The target is the small ribosomal subunit protein bS6, and the binder is a nanobody, a single antibody domain that reaches its target mainly through three loops, CDR1, CDR2 and CDR3. The structures and the changes in binding described here are a computational model's predictions, not observations.

Target, bS6: MPLYEHVMIARQDLSNTQAEGLIEHFGAVLSDNGGSLVDHEYWGVKTMAYKINKNRKGHYAFLRTDAPASAVQEMERLMRLHDDVMRVLTIKVDEHAEGPSVQMQKRDERDSRRERR
Binder, starting design: EVQLQESGGGLVQAGGSLRLSCAASGRTNYIFNMGWFRQAPGKEREFVAEIYVQDGTTYYADSVKGRFTISRDNAKNTVYLQMNSLKPEDTAVYYCAAIIIPHLQYDYWGQGTQVTVSS

Structure prediction before any mutation:
Amino acid sequence: MPLYEHVMIARQDLSNTQAEGLIEHFGAVLSDNGGSLVDHEYWGVKTMAYKINKNRKGHYAFLRTDAPASAVQEMERLMRLHDDVMRVLTIKVDEHAEGPSVQMQKRDERDSRRERR
Amino acid sequence: EVQLQESGGGLVQAGGSLRLSCAASGRTNYIFNMGWFRQAPGKEREFVAEIYVQDGTTYYADSVKGRFTISRDNAKNTVYLQMNSLKPEDTAVYYCAAIIIPHLQYDYWGQGTQVTVSS
Repeated sequence: MPLYEHVMIARQDLSNTQAEGLIEHFGAVLSDNGGSLVDHEYWGVKTMAYKINKNRKGHYAFLRTDAPASAVQEMERLMRLHDDVMRVLTIKVDEHAEGPSVQMQKRDERDSRRERR
Repeated sequence: EVQLQESGGGLVQAGGSLRLSCAASGRTNYIFNMGWFRQAPGKEREFVAEIYVQDGTTYYADSVKGRFTISRDNAKNTVYLQMNSLKPEDTAVYYCAAIIIPHLQYDYWGQGTQVTVSS
């Protein structure tokens, strides 16, 4: 089946638990429509550096999926209708990289180095 | 990895128009956003415009709204900045920039193209 990667941005005033619950919710939507959430990462609350007039923040989630296009389309449709989801972005990819994304690797490398002293 | 190349800069009289182009190459199917930034001498780089490549949603700095238009040719991985009603304060080096998944910030930049608006 086709492979996709997604970024979901949820409104800032959610708790971390509520934001992570959105990932589980939309993973279930994907599974109910014949797809599979292969992997996901919660990146936390982030500030968008390119916003000029105010610091916009949101809960960022990264999803790696293996699903038919119809399942992805339904998940995206429901994400765009959801009151807590501000932005959803999808790309079709040739492969998923194994292991944590750069967003998670940089944090892990820094924490390891700091713990060493 | 994504490479960006701007073109179309030059000298133009106030009130004139200019169209910048930015061609993307490399892992272009991972591009999430493309945008234009500018930097005048002695000033900080500032946001001009951006486009969400999946659905074409655009955002503009207040200083350029109504005068500049960002657009994208999906087939060619090229974004454009149409600049109309140019003013001397639009004089700057214009940079094309891109966000790719999973980086989620403008980490990829062109070398810049000079736009000079004479009075």

Residues are numbered sequentially along each chain, not by an antibody scheme. In the modelled complex, the nanobody lies against a strand-rich face of bS6, with nearby loops and a helix at the edges. Target residues Val7, Phe62, Leu89 and Ile91 offer nonpolar surface, Trp43 and Tyr60 add aromatic rings, and Arg56, Arg87, Lys46 and Lys106 bring positive charge.

CDR3 covers the middle. Binder Ile101 sits against Val7, Phe62 and Ile91, Pro102 against Trp43, Phe62 and Ser101, and Leu104 against Trp43 and Tyr60. His103 touches Val102, and the backbones of Pro102 and His103 each hydrogen-bond to Gln103. From CDR1, Tyr30 rests on Ile91 and Val93, and Phe32 on Leu89. From CDR2, Tyr52 lies on Arg87, while the Gln54 side chain hydrogen-bonds to the backbone of Thr90. Framework residues Phe37 and Phe47 reach the loop at Tyr50 and Ile52. This starting design is the first baseline.

Step 1: F32V/H103S

One mutation is in CDR1 and the other in CDR3. Together their predicted effect is positive, and the double mutant becomes the baseline. Val32 still packs against target Leu89, as Phe32 did. Ser103 gives up the histidine's contact with Val102 but keeps its backbone hydrogen bond to Gln103. The binder also shifts slightly: Glu50 gains a salt bridge with Arg56, and Leu104 reaches Met48. The smaller side chains may permit this resettling, though the two contributions cannot be separated.

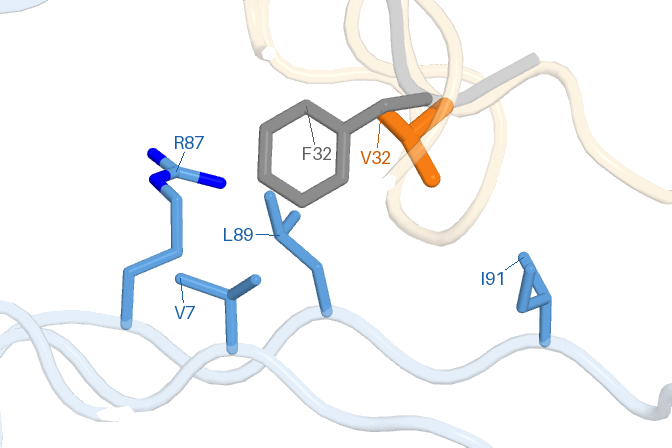
The F32V mutation, with the old side chain in gray, the new one in orange and target residues Val7, Arg87, Leu89 and Ile91 in blue. Only one of the repeated predictions is pictured each time, with dashes for its possible hydrogen bonds; some don't hold up in repeat predictions, and the text doesn't count them.

Step 2: N29I/V32M

Both mutations fall in CDR1. The predicted effect is strongly negative, so the baseline is unchanged. In the baseline, the Asn29 side chain hydrogen-bonds to the backbone of target Lys92, and Val32 packs on Leu89. The model cannot settle on a placement for the double mutant, which leaves no new contacts to compare. Isoleucine has no polar group with which to replace the asparagine's hydrogen bond, a possible part of the loss, but the pair does not show which mutation matters more.

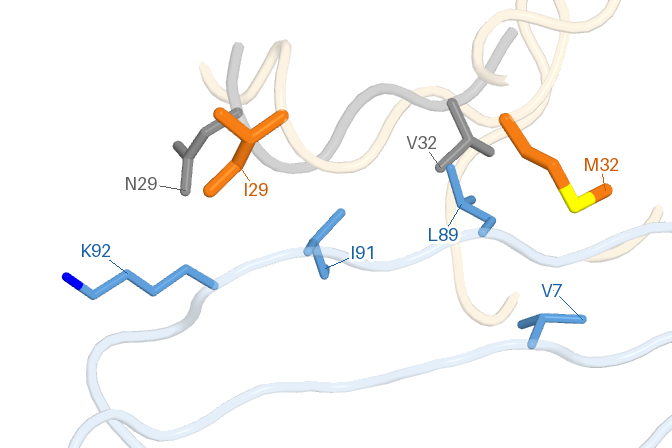
The N29I/V32M mutations near target residues Val7, Leu89, Ile91 and Lys92.

Step 3: N29R/Y106M

Here CDR1 residue 29 changes along with Tyr106, near the end of CDR3. The predicted effect is strongly negative, and the baseline stays in place. Asn29 makes the hydrogen bond to the Lys92 backbone, while Tyr106 packs against target Tyr50. With both replaced, the predicted placement is too uncertain to interpret. Arginine can still form hydrogen bonds, but it adds positive charge close to Lys92, which may be unfavorable. Losing the aromatic ring at 106 could matter as well.

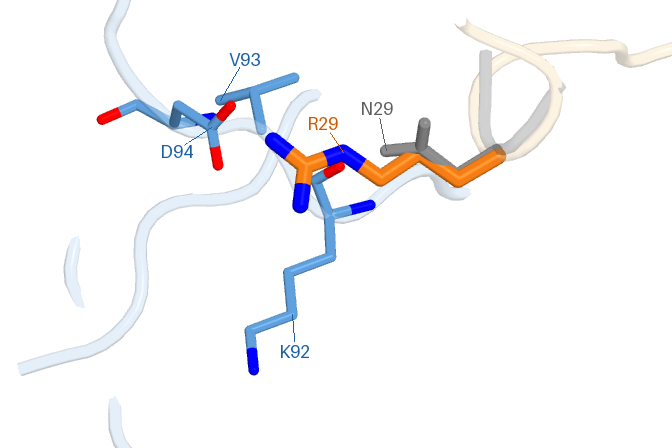
The N29R mutation, laid onto the earlier design's pose, with target residues Lys92, Val93 and Asp94.

Step 4: N29I/Y106T

The same two positions change, now to isoleucine in CDR1 and threonine in CDR3. Again the predicted effect is strongly negative, and the baseline does not move. The contacts at stake are the Asn29 hydrogen bond to the Lys92 backbone and the packing of Tyr106 on target Tyr50. No dependable arrangement emerges for the variant. Threonine is much smaller than tyrosine and has no ring, so it probably covers Tyr50 poorly; how much of the loss comes from either position remains open.

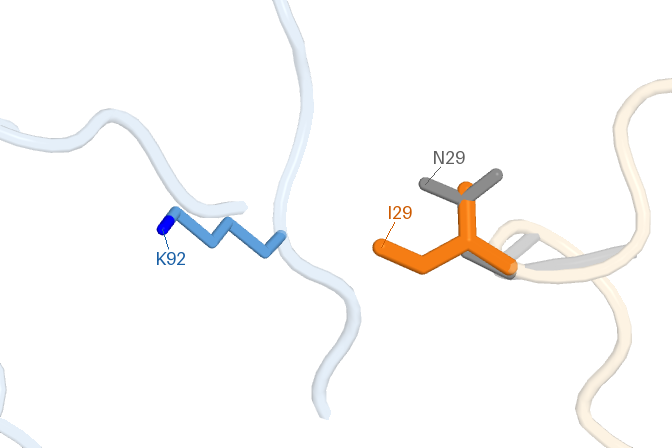
The N29I mutation, laid onto the earlier design's pose, beside target residue Lys92.

Step 5: Y59S/L104V

Tyr59 lies at the end of CDR2, and Leu104 is in the middle of CDR3. Their joint replacement has a strongly negative predicted effect, and the baseline is kept. Tyr59 packs on target Asn53, while Leu104 fills a patch formed by Val7, Trp43, Met48 and Tyr60. The model loses its grip on where the variant binds. Both new side chains are smaller, so less surface is likely to be covered, but the result does not divide the blame between them.

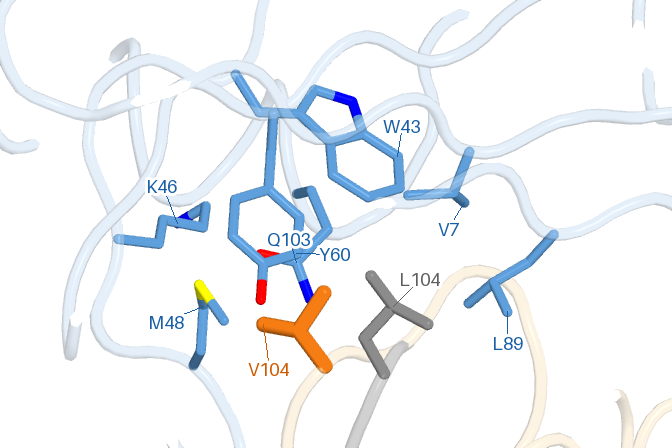
The L104V mutation near target residues Val7, Trp43, Lys46, Met48, Tyr60, Leu89 and Gln103.

Step 6: Y52D/I101N

This pair places polar side chains in CDR2 and CDR3. The predicted effect is negative, and the baseline remains. Tyr52 had packed on Arg87 and Leu89, and Ile101 on Val7, Phe62, Leu89 and Ile91. In the variant, the binder adopts a different pose in which Asp52 only grazes Thr90 and Asn101 makes slight contact with Ile91 and Val93. The likely reason is that small polar groups are poor substitutes for nonpolar and aromatic packing on this surface.

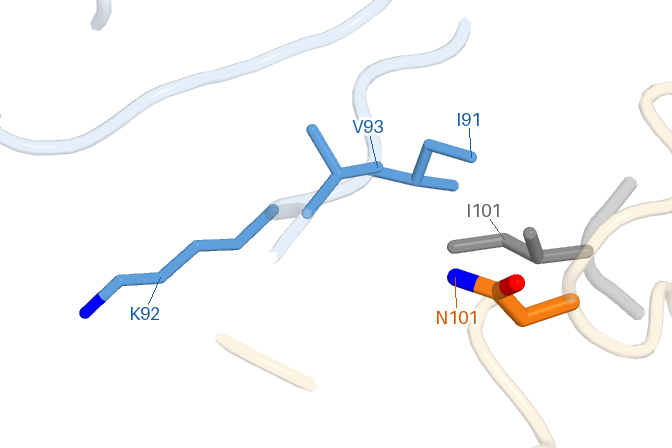
The I101N mutation, with the old binder laid onto the new pose, near target residues Ile91, Lys92 and Val93.

Step 7: Y52E/L104W

CDR2 receives an acid and CDR3 a large aromatic side chain. The predicted effect is negative, so the baseline carries on. Glu52 forms a salt bridge with target Arg87 but no longer packs on Leu89. Trp104 keeps every contact of Leu104 and adds Leu89. Meanwhile, Val32 and Ile101 lose their own contacts with Leu89, and the Pro102 backbone loses its hydrogen bond to Gln103. The bulk of tryptophan may be crowding its neighbors, which would offset its wider reach.

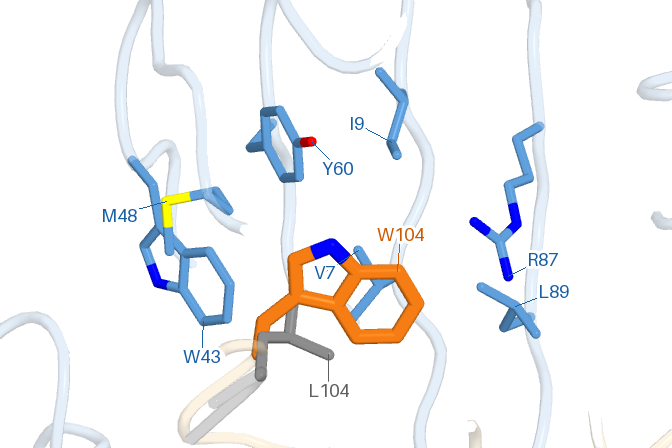
The L104W mutation near target residues Val7, Ile9, Trp43, Met48, Tyr60, Arg87 and Leu89.

Step 8: P102D/L104I

Both mutations are in CDR3. The predicted effect is strongly negative, and the baseline holds. Pro102 had packed on Trp43, Phe62 and Ser101 and hydrogen-bonded through its backbone to Gln103; Leu104 had occupied the patch around Val7, Trp43, Met48 and Tyr60. The variant gives no trustworthy pose, so the fate of these contacts is unknown. Isoleucine is as greasy as leucine but differently branched, and it may fit the patch less well. Whether Asp102 also contributes cannot be told here.

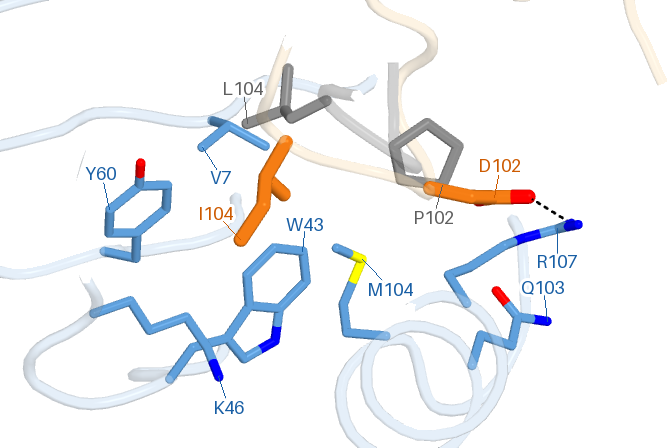
The P102D/L104I mutations near target residues Val7, Trp43, Lys46, Tyr60, Gln103, Met104 and Arg107.

Step 9: D55G/I101Y

CDR2 loses an acid while CDR3 gains an aromatic ring. The predicted effect is neutral, and the baseline is retained. Asp55 had made a salt bridge with target Arg87; Gly55 has no lasting contact. Tyr101 gives up Val7, Phe62 and Leu89, keeps Ile91, adds Val93 and Glu5, and hydrogen-bonds to Glu5. All this happens in a different pose, where the new tyrosine contacts may roughly compensate for what is lost.

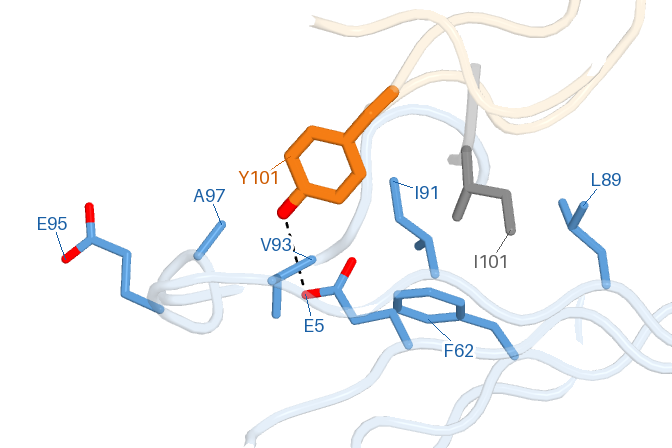
The I101Y mutation near target residues Glu5, Phe62, Leu89, Ile91, Val93, Glu95 and Ala97.

Step 10: Y30L/T57S

One mutation is in CDR1, the other in CDR2. Their predicted effect is strongly negative, leaving the baseline as it was. Tyr30 packs on target Ile91 and Val93, whereas Thr57 makes only marginal contact with Arg87. The variant's position on the target is not resolved with any confidence. Leucine is nonpolar but smaller than tyrosine and lacks its ring, so it may cover this edge less fully. Since Thr57 had little contact to lose, the contacts point toward position 30 without proving it.

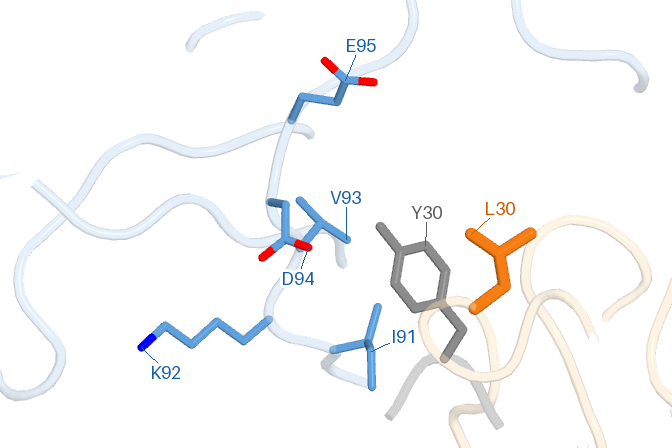
The Y30L mutation near target residues Ile91, Lys92, Val93, Asp94 and Glu95.

Step 11: Y30D/I101D

Acids replace a CDR1 tyrosine and a CDR3 isoleucine. The predicted effect is negative, and the baseline persists. Asp30 has no stable contact where Tyr30 had covered Ile91 and Val93. Asp101 comes close to target Glu5 instead of packing on Val7, Phe62, Leu89 and Ile91, and the binder takes up another pose. Exchanging nonpolar contact for negative charge, some of it facing another acid, is a plausible reason.

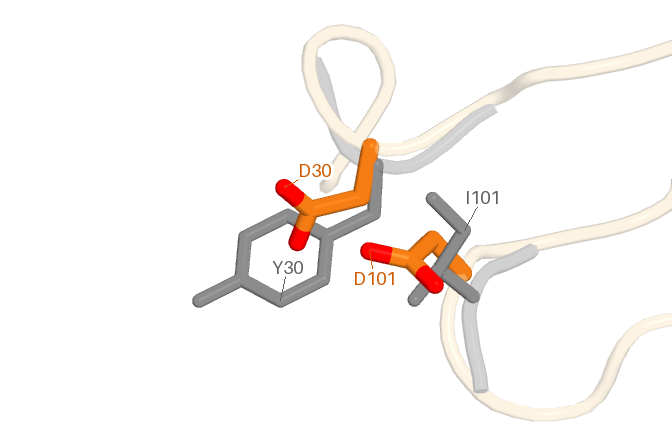
The Y30D/I101D mutations, with the old binder laid onto the new pose and no target residue close enough to be drawn.

Step 12: Y52W/Q105D

A larger aromatic side chain enters CDR2, and an acid enters CDR3. The predicted effect is positive, and this double mutant is the new baseline. Trp52 keeps the tyrosine's packing on target Arg87 and Leu89 and extends to Arg56. Asp105 forms a salt bridge with Lys106, which Gln105 had hardly touched. More aromatic surface and a well-matched charge both suit this region, although the pair does not reveal how the benefit is shared.

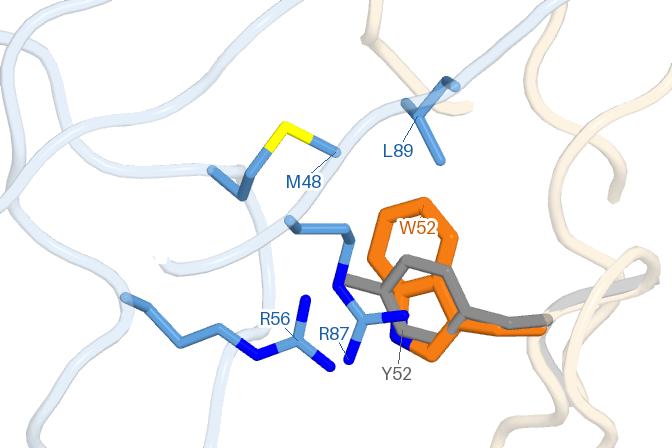
The Y52W mutation near target residues Met48, Arg56, Arg87 and Leu89.

Step 13: I101V/P102I

Two neighboring CDR3 residues change, both to nonpolar side chains. The predicted effect is strongly negative, and the baseline is not replaced. Val101 keeps only Ile91 from a set that had included Val7, Phe62 and Leu89. Ile102 retains Phe62, Ser101 and the backbone hydrogen bond to Gln103 but loses Trp43. The shorter valine probably leaves part of the nonpolar surface uncovered, so being nonpolar is not enough if the side chain is too small.

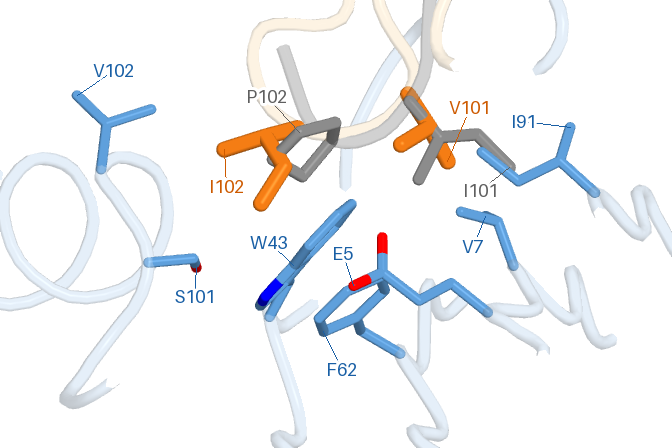
The I101V/P102I mutations near target residues Glu5, Val7, Trp43, Phe62, Ile91, Ser101 and Val102.

Step 14: W52Y/I101Q

CDR2 returns to its earlier tyrosine while CDR3 receives a polar glutamine. The predicted effect is strongly negative, and the baseline stands. Tyr52 now hydrogen-bonds to Arg80 and to the Val88 backbone and packs on Leu89, but the tryptophan's contacts with Arg56 and Arg87 are gone. Gln101 touches only Ile91, and the pose differs. Polar glutamine is probably a weak match for the nonpolar surface that Ile101 covered, and the new hydrogen bonds do not make up for the losses.

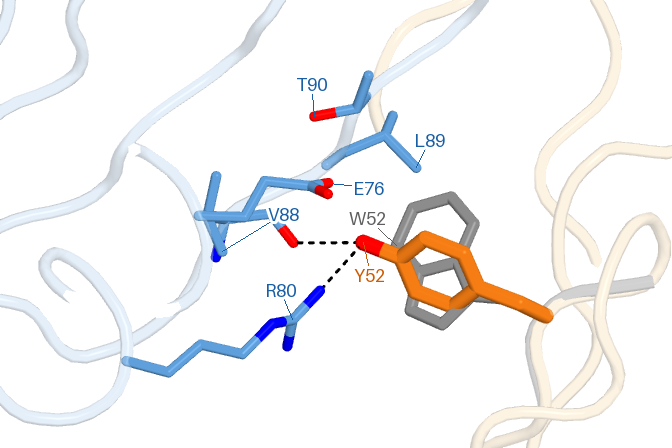
The W52Y mutation, with the old binder laid onto the new pose, near target residues Glu76, Arg80, Val88, Leu89 and Thr90.

Step 15: Y30D/Y59R

Two tyrosines, one in CDR1 and one at the end of CDR2, become charged. The predicted effect is strongly negative, so the baseline goes forward unaltered. Asp30 again finds no stable partner in place of Ile91 and Val93. Tyr59 had packed on Asn53 and Arg56 and hydrogen-bonded to Arg87; Arg59 instead lies near Arg87 with the same charge. The pose changes too. Repulsion between the two arginines is a likely factor, alongside the lost tyrosine packing.

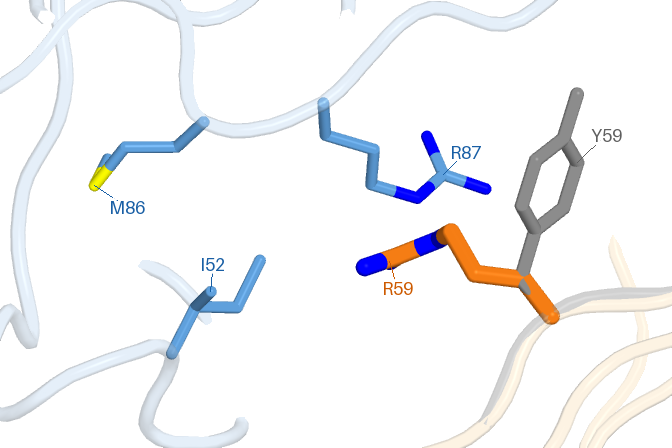
The Y59R mutation, with the old binder laid onto the new pose, near target residues Ile52, Met86 and Arg87.

Step 16: P102D/L104M

Asp102 returns in CDR3, this time beside a methionine. The predicted effect is positive, and the pair defines a new baseline. Asp102 loses Trp43, Phe62 and Ser101 but packs on Val102, and its backbone hydrogen-bonds with the backbones of Val102 and Gln103. It also sits near Glu5, a likely cost. Met104 keeps Val7, Trp43 and Tyr60, exchanging Met48 for Leu89. Ile101 adds His6 and Thr90 while losing Phe62, and Ser103 gains Val102. The Asn29 hydrogen bond to Lys92 disappears. Methionine's long, flexible, nonpolar side chain may suit the patch.

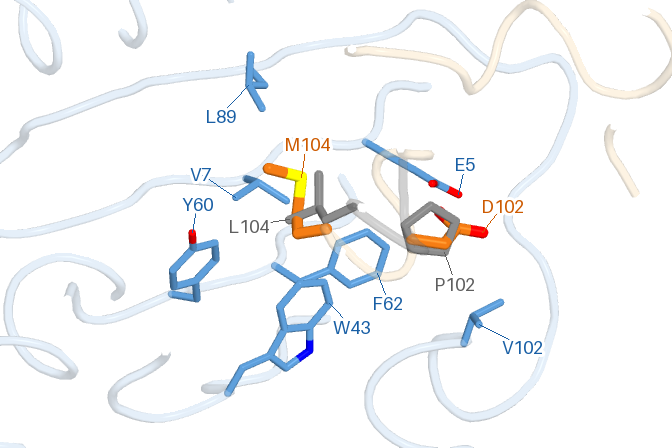
The P102D/L104M mutations near target residues Glu5, Val7, Trp43, Tyr60, Phe62, Leu89 and Val102.

Step 17: Y30R/M104V

CDR1 gains a positive charge, and CDR3 position 104 gets a shorter side chain. The predicted effect is negative, and the baseline survives. Arg30 forms a salt bridge with target Glu5 and keeps Ile91 but loses Val93. Val104 keeps Trp43 and Tyr60, gains Lys46 and Gln103, and hydrogen-bonds to Gln103 through its backbone, yet it gives up Val7 and Leu89. Ser103 trades its backbone bond to Gln103 for a hydrogen bond to Lys106, and Ile101 loses Thr90. Valine's smaller size may explain part of the loss.

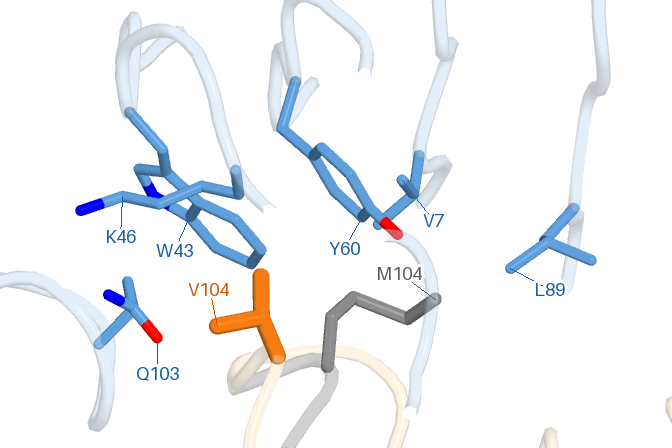
The M104V mutation near target residues Val7, Trp43, Lys46, Tyr60, Leu89 and Gln103.

Step 18: E50Y/T57D

Both mutations belong to CDR2. The predicted effect is positive, and the double mutant takes over as the baseline. Glu50 had packed on target Tyr50, which the new binder Tyr50 only skims. Asp57 forms a salt bridge with Arg87, where Thr57 had no steady contact. Opposite charges make Asp57 the more visible source of improvement, but E50Y was not tested separately.

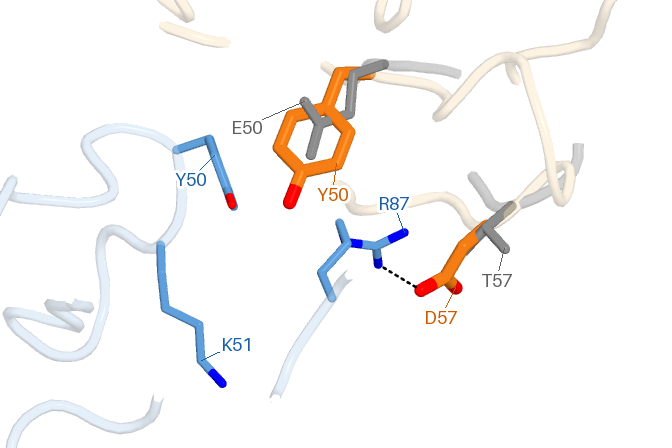
The E50Y/T57D mutations near target residues Tyr50, Lys51 and Arg87.

The final design

The last baseline is the best design overall, and its predicted effect relative to the starting design is strongly positive. The model places it with confidence.

Binder, final design: EVQLQESGGGLVQAGGSLRLSCAASGRTNYIVNMGWFRQAPGKEREFVAYIWVQDGDTYYADSVKGRFTISRDNAKNTVYLQMNSLKPEDTAVYYCAAIIIDSMDYDYWGQGTQVTVSS

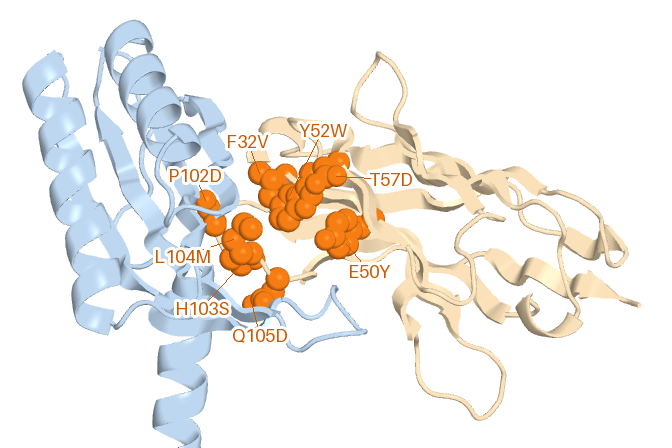
The whole final complex, with the target in pale blue, the binder in pale orange and the side chains that differ from the start as orange spheres.

What this target wants from a binder

The predictions favor a nonpolar CDR3 center flanked by acids. Position 101 carries much of it: isoleucine covers Val7, Leu89 and Ile91, and variants with valine, asparagine, glutamine or aspartate all fare worse, each alongside another mutation. Tyrosine there is neutral in its one trial. Position 104 favors a long, flexible nonpolar side chain, with methionine in the best design. Valine, isoleucine and tryptophan all appear in losing pairs.

Position 52 favors a broad aromatic ring over Arg87 and Leu89. Acids there accompany losses, even when glutamate pairs with Arg87. Acids seem better placed around that ring, at 55 and 57 facing Arg87, and at 105 and 107 facing Lys106, with Asp105 also reaching Lys46.

In CDR1, Tyr30 is worth keeping against Ile91 and Val93, since leucine, aspartate and arginine all occur in losing pairs. Val32 is enough to cover Leu89. Changes at Asn29 always accompany large losses, but its hydrogen bond vanishes in an improved design, so its role is uncertain. Tyr59 and Tyr106 also look worth keeping, though neither was tested alone.

The main things to avoid are polar or undersized side chains over the nonpolar center, positive charge near Arg87, and acids near Glu5. Asp102 is a tolerated exception to the last: it fails beside Ile104 but belongs to an improved pair with Met104, in a background that had also changed.